How do you get a helical minibinder to grip a surface where greasy side chains sit right beside polar and charged ones? That is the problem at this site on UPF0235 protein IPK66_06805 from Rhodospirillales, a mostly helical patch where a binder has to cover the hydrocarbon without stranding polar groups away from water. All structures and outcomes here are computed, and none has been tested by experiment.

Target sequence: MPFTLAADGVRVYLRVTPRARRAGIDGLKDDPDGVRFKVAVTAAAEDGKANAAVLALLAREWHLAKSDLAIIAGAGSRNKTIRIAGEGPDVLAALIHWSTARGLLGGLQDKRDG

Starting binder: SELSPGERERRRREERERIRNEIRTIKIMLRQVLDRLERGGGRLSEEEIEALRMMERALRKALRIAERELRQV

Here is the predicted structure of the unmutated complex.
Amino acid sequence: MPFTLAADGVRVYLRVTPRARRAGIDGLKDDPDGVRFKVAVTAAAEDGKANAAVLALLAREWHLAKSDLAIIAGAGSRNKTIRIAGEGPDVLAALIHWSTARGLLGGLQDKRDG
Amino acid sequence: SELSPGERERRRREERERIRNEIRTIKIMLRQVLDRLERGGGRLSEEEIEALRMMERALRKALRIAERELRQV
Repeated sequence: MPFTLAADGVRVYLRVTPRARRAGIDGLKDDPDGVRFKVAVTAAAEDGKANAAVLALLAREWHLAKSDLAIIAGAGSRNKTIRIAGEGPDVLAALIHWSTARGLLGGLQDKRDG
Repeated sequence: SELSPGERERRRREERERIRNEIRTIKIMLRQVLDRLERGGGRLSEEEIEALRMMERALRKALRIAERELRQV
């Protein structure tokens, strides 16, 4: 899954595409270090613009307060880690429901290469 | 509104099937978490057990939400 429980809430793993034609969460990407949400933003990569757009998109899509979201790794990288503050099981339940309702979780992501 | 009765019924049937697939997926994930807790015994750290218990709670909550939506379609 592209998210895990942590002591400070839930960690979410992203692969970000800046300067996209449309913003959105477009599926999953299978990276060597795990699965990531594919996230597109229209903002440029410079000066934190893409980072701000990513946080705004996630807050809107998942109905979260923006103050509960932070980039905790990969601020200068397309591979980013987001912390969502809050009650871990409640945040996880929301993400699991959001993801499964869109067909993103389940058997499609059970296999790993090698 | 603009949909015919047959089209509206077909859309409801499709929505129910999507929710049933979601429920099936959540139940598989829940079974995997429960199996890990059962098989873990002394091999799991306290931190690992706590993480699995919190994942179990999250999955059960997601399941309740999906089951409620299914009843309302």

The binder's first helix meets the target around Thr100, while its second runs along target Pro89, Leu92, Ala93, Ile96 and His97. Every edit is in the binder, and each mutant is built on and compared with the reference, meaning the best design so far.

The first mutant is Glu22Asp. In the first helix, Glu22 hydrogen-bonds to target His97 and Thr100 and rests against Thr100 and Ala101. Predicted binding is much weaker, and no reliable pose emerges. Aspartate is one methylene shorter, so it may bring the same charge to the surface without reaching the partners that compensated for it.

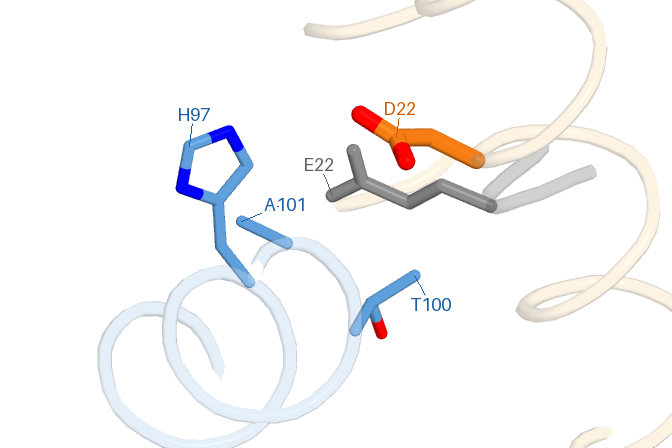
Glu22Asp beside target His97, Thr100 and Ala101, with the old side chain gray, the new one orange and target residues blue. Throughout, dashed lines are the polar contacts of just the one model drawn; the text follows the consensus of the predictions, so the two can differ.

Ala58Phe changes a second-helix residue whose methyl group nestles among target Pro89, Leu92 and Ala93. The result is a large predicted loss, with no dependable placement of the binder. Those neighbours are nonpolar, but there is probably no room between them for a ring.

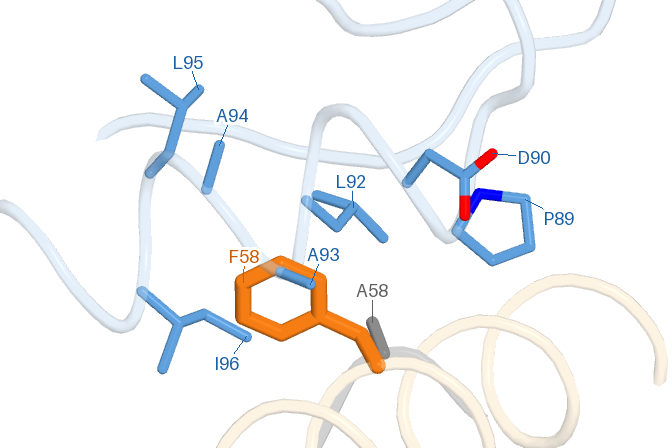
Ala58Phe laid onto the earlier design's pose, near target Pro89, Leu92, Ala93 and Ile96.

Further along that helix, Ile65 leans on target His97. Ile65Tyr is expected to reduce affinity, and its pose is uncertain. Tyrosine can stack with histidine in principle, but its longer, rigid side chain may not fit the spacing here.

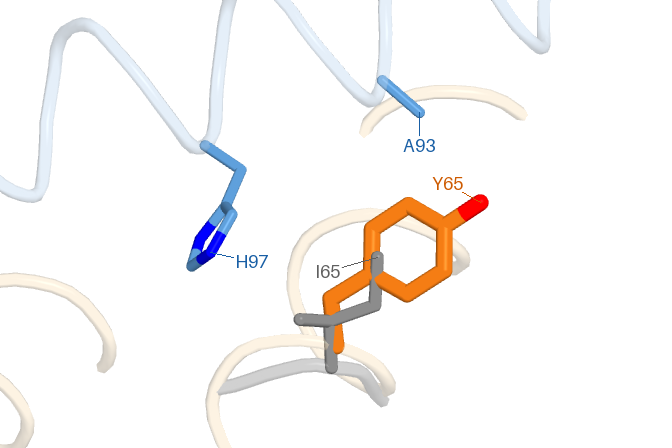
Ile65Tyr with target Ala93 and His97.

Ile28Asn replaces a first-helix residue that has no consistent contact with the target. The modelled interface improves, and this becomes the reference. Asn28 makes no steady contact either, and neighbouring binder Met29 loses its packing on target Met1, so the contacts don't explain the gain.

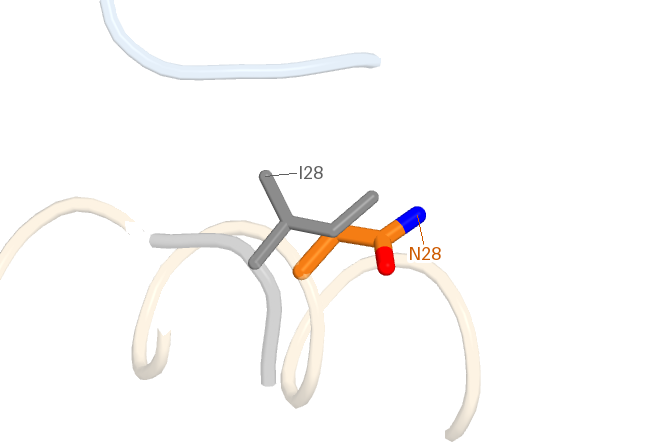
Ile28Asn, with no target residue close enough to be drawn.

Glu22Ala removes the carboxylate that hydrogen-bonds to target His97 and Thr100, along with much of the chain lying against Thr100 and Ala101. It is expected to enhance affinity greatly and is carried forward. Ala22 simply packs against Thr100. I infer that stripping water from a negative charge here costs more than its hydrogen bonds repay, which would also fit the aspartate result.

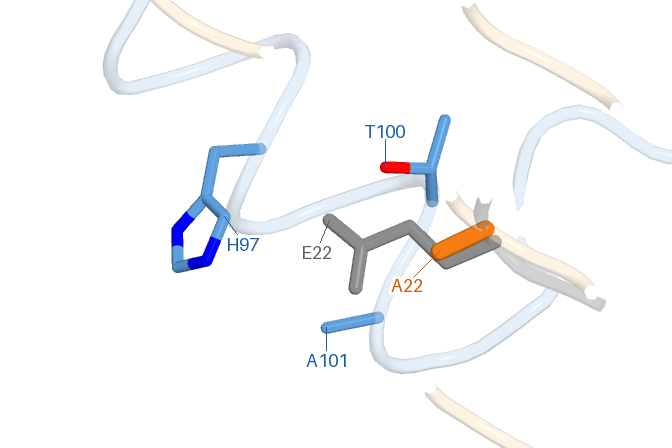
Glu22Ala with target His97, Thr100 and Ala101.

Next is Lys61Arg, in the second helix, where the lysine forms a salt bridge with target Asp90 and lies against Ala93. The modelled interface deteriorates sharply. Arg61 keeps both interactions and also packs on Asp90, so the contacts offer no clear explanation. The broad guanidinium group may simply be harder to accommodate than lysine's compact amine.

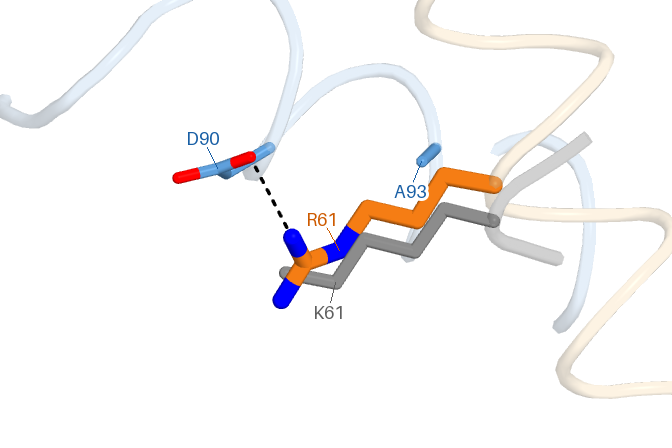
Lys61Arg with target Asp90 and Ala93.

Ala58Glu puts an acid in place of the methyl that touches target Pro89, Leu92 and Ala93. Predicted binding is far weaker, and the binder has no well-defined pose. Extra bulk is the likely problem again, perhaps compounded by a negative charge in a nonpolar spot close to target Asp90.

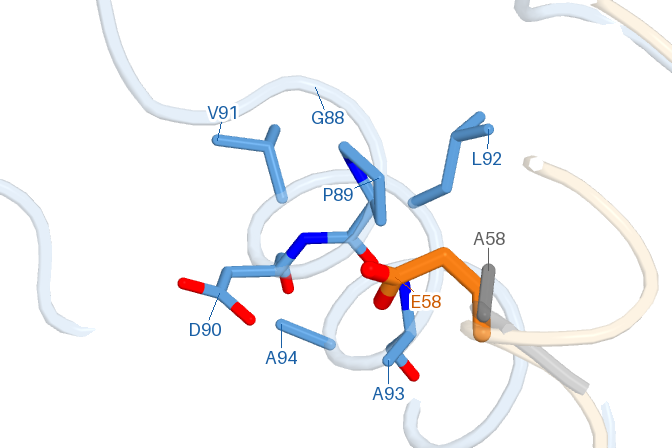
Ala58Glu superposed on the earlier design's pose, near target Pro89, Asp90, Leu92 and Ala93.

Glu69Lys reverses a charge near the end of the second helix, where the glutamate both hydrogen-bonds to and packs against target His97. This brings a large predicted loss. Lys69 still touches the histidine, but the hydrogen bond is gone. A carboxylate can accept a hydrogen bond from the imidazole NH and a protonated amine cannot, which suggests that this spot needs an acceptor.

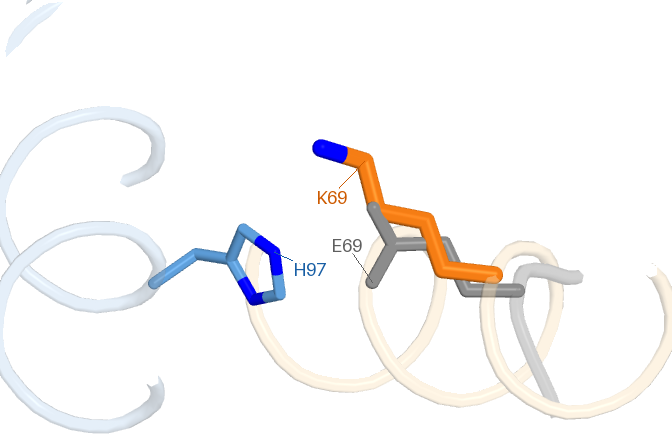
Glu69Lys with target His97.

Arg24Tyr alters a first-helix side chain with no lasting target contact. Predicted binding is about the same, so the reference keeps Arg24. The tyrosine does reach target Gln109, but touching a flexible polar residue at the rim apparently adds little.

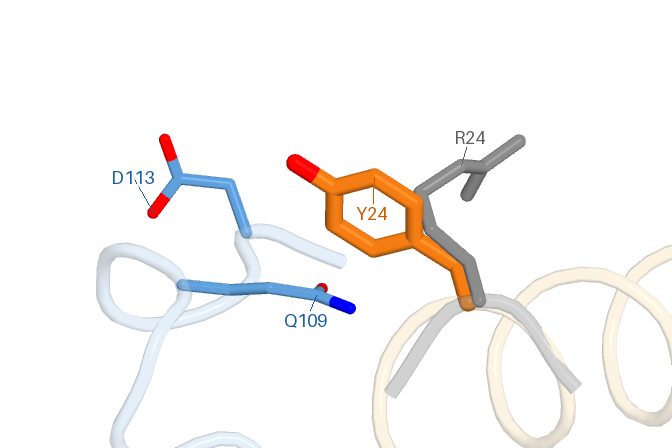
Arg24Tyr with target Gln109 and Asp113.

One helical turn beyond position 58, binder Ala62 sits against target Ala93 and Ile96. Ala62Phe is expected to reduce affinity drastically, and no convincing complex is obtained. The small side chain probably lets the two helices approach closely, whereas a phenyl ring would wedge them apart.

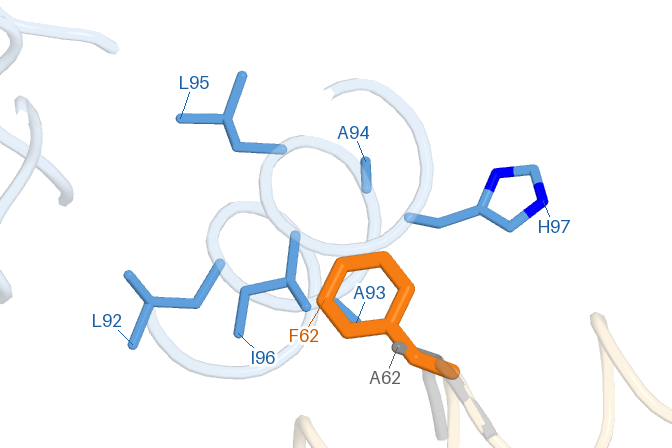
Ala62Phe laid onto the earlier design's pose, near target Ala93, Ile96 and His97.

Ala58Arg+Lys61Arg changes both the alanine tucked against target Pro89, Leu92 and Ala93 and the lysine paired with target Asp90. The modelled interface deteriorates severely, leaving no trustworthy pose. Lys61Arg was already costly alone, so the share due to Arg58 is unknown, although its size fits the crowding suspected there.

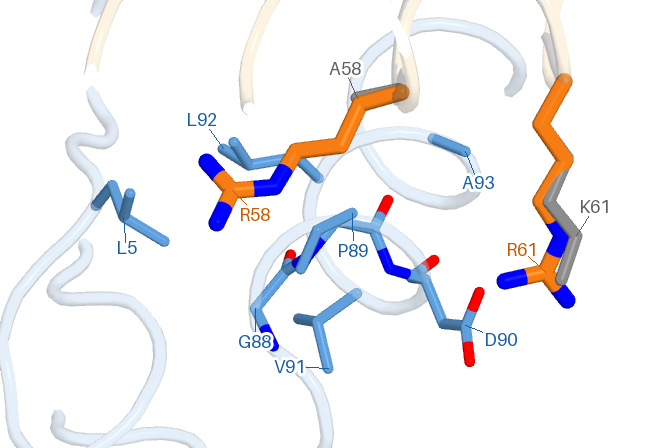
Ala58Arg+Lys61Arg placed on the earlier design's pose, near target Pro89, Asp90, Leu92 and Ala93.

Ala58Gln offers a neutral, flexible side chain to the same cluster of target Pro89, Leu92 and Ala93. The predicted loss is large, and the binding mode is again unresolved. Aromatic, acidic and neutral polar replacements have now each fared badly alone, so size is the most plausible common cause.

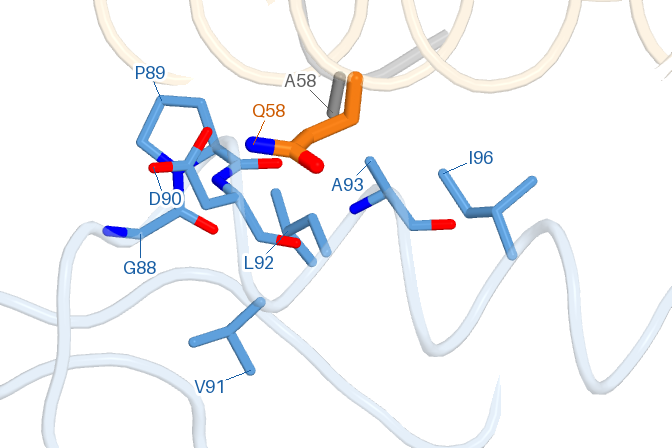
Ala58Gln overlaid on the earlier design's pose, near target Pro89, Leu92, Ala93 and Ile96.

Gln32Arg+Met54Leu edits both helices. Gln32 only grazes target Leu108, while Met54 packs against target Leu5 and Pro89. Predicted binding is stronger, and both edits enter the reference. Arg32 hydrogen-bonds to the backbone of target Gln109, and Leu54 keeps the methionine's partners. The new bond could help, as could covering a nonpolar patch with a less flexible side chain, but this mutant cannot separate the two.

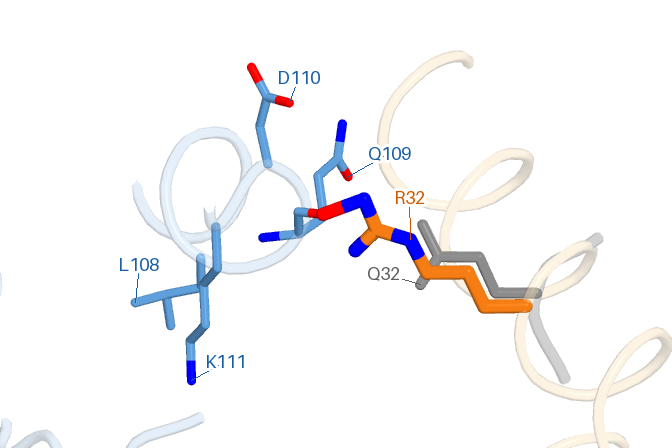
The Gln32Arg edit with target Leu108, Gln109 and Asp110.

Arg32Thr shortens the side chain that now bonds to the backbone of target Gln109. The modelled interface is essentially as good as before, and Arg32 stays. Thr32 just brushes Gln109, so the hydrogen bond looks dispensable, perhaps because water serves an exposed backbone group equally well.

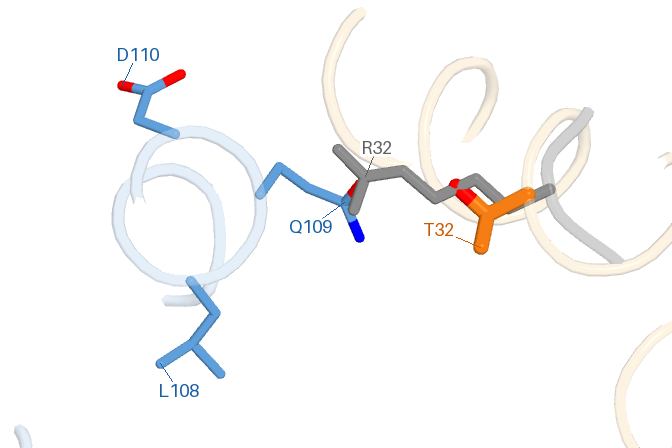
Arg32Thr with target Leu108, Gln109 and Asp110.

Arg18Met is in the first helix, where the arginine makes only glancing contact with target Ala101. It is expected to reduce affinity. Met18 touches Ala101 just as lightly, so the contacts don't account for the difference. Arginine may contribute through longer-range electrostatics or by stabilizing its own helix.

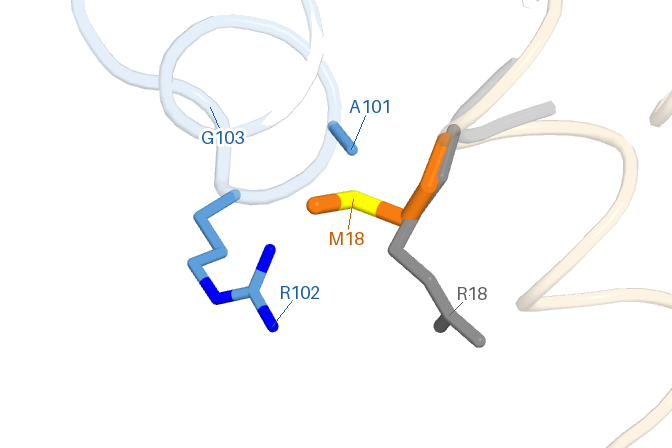
Arg18Met with target Ala101, Arg102 and Gly103.

Ala22Gln lengthens the residue that packs against target Thr100. This gives a predicted gain and becomes the reference. Gln22 hydrogen-bonds to Thr100 and the backbone of His97 while packing against Thr100 and Ala101. Elsewhere, binder Met29 picks up target Leu105, and binder Glu69 loses its packing on His97 but keeps the hydrogen bond. Glutamine has glutamate's reach without its charge, and its amide can donate to a backbone carbonyl, which probably explains why it suits this spot.

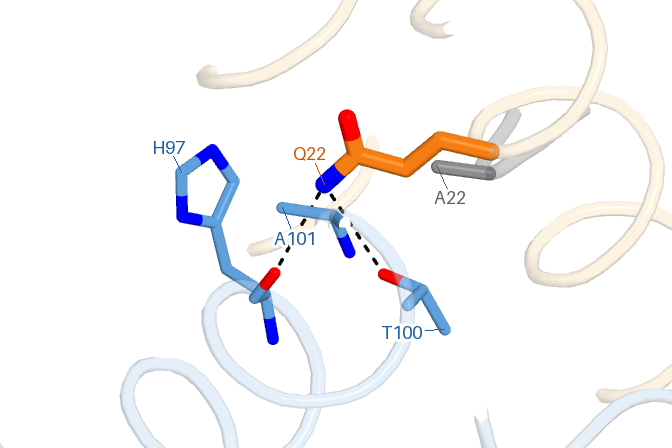
Ala22Gln with target His97, Thr100 and Ala101.

Arg32Gln restores the starting residue at that position. In the current reference, Arg32 hydrogen-bonds to the backbone and side chain of target Gln109, packs against Gln109 and Asp113, and forms a salt bridge with Asp113. Predicted binding hardly changes, and the reference stands. Gln32 merely rests against target Asp110, and binder Met29 loses contact with Gln109. The arginine's network therefore seems to add little, which points to Met54Leu as the likelier source of the earlier paired gain.

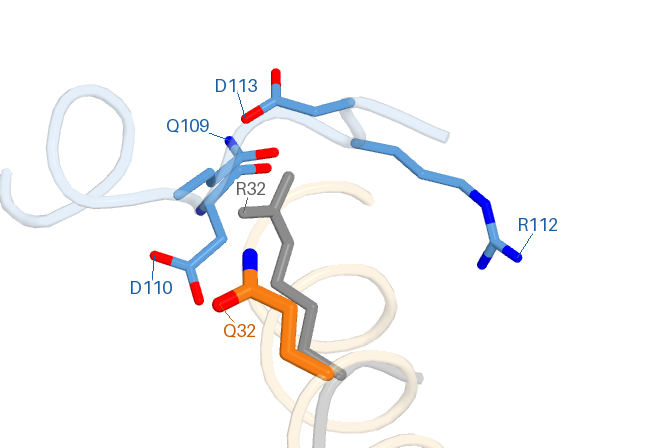
Arg32Gln with target Gln109, Asp110, Arg112 and Asp113.

The best design overall is thus the Ala22Gln mutant, which relative to the start carries Glu22Gln+Ile28Asn+Gln32Arg+Met54Leu. Its interface is modelled with confidence, and its predicted binding is far stronger than the starting design's.

Final binder: SELSPGERERRRREERERIRNQIRTIKNMLRRVLDRLERGGGRLSEEEIEALRLMERALRKALRIAERELRQV

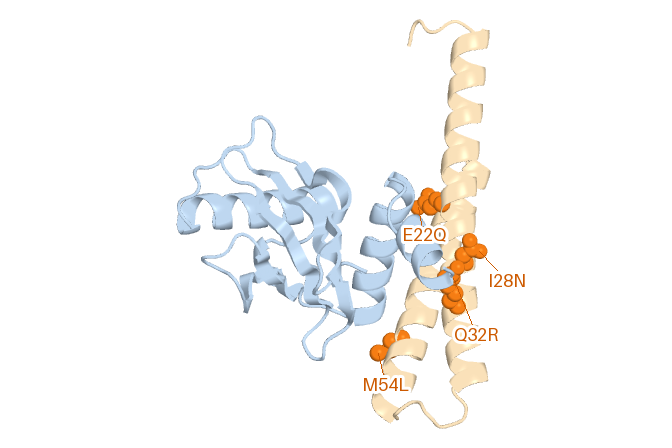
The whole final complex, with the target pale blue, the binder pale orange and side chains that differ from the start as orange spheres.

For this target, the predictions favor a close-fitting second helix, with alanines at binder positions 58 and 62 against target Pro89, Leu92, Ala93 and Ile96. Around them belong moderate-sized nonpolar residues: Leu54 against target Leu5 and Pro89, and Ile65 against His97. Binder Met55 and Leu59 also cover nonpolar surface, though neither was varied. At the edges, the favored pairings are binder Lys61 with target Asp90 and binder Glu69 with target His97.

On the first helix, the predictions favor an uncharged residue at 22, with glutamine the best of those tried for reaching target Thr100 and the His97 backbone. They also prefer Arg18 and Asn28, for less clear reasons, while positions 24 and 32 appear tolerant. The things to avoid are bulk at 58 and 62, tyrosine at 65, arginine at 61, lysine at 69 and an acid at 22.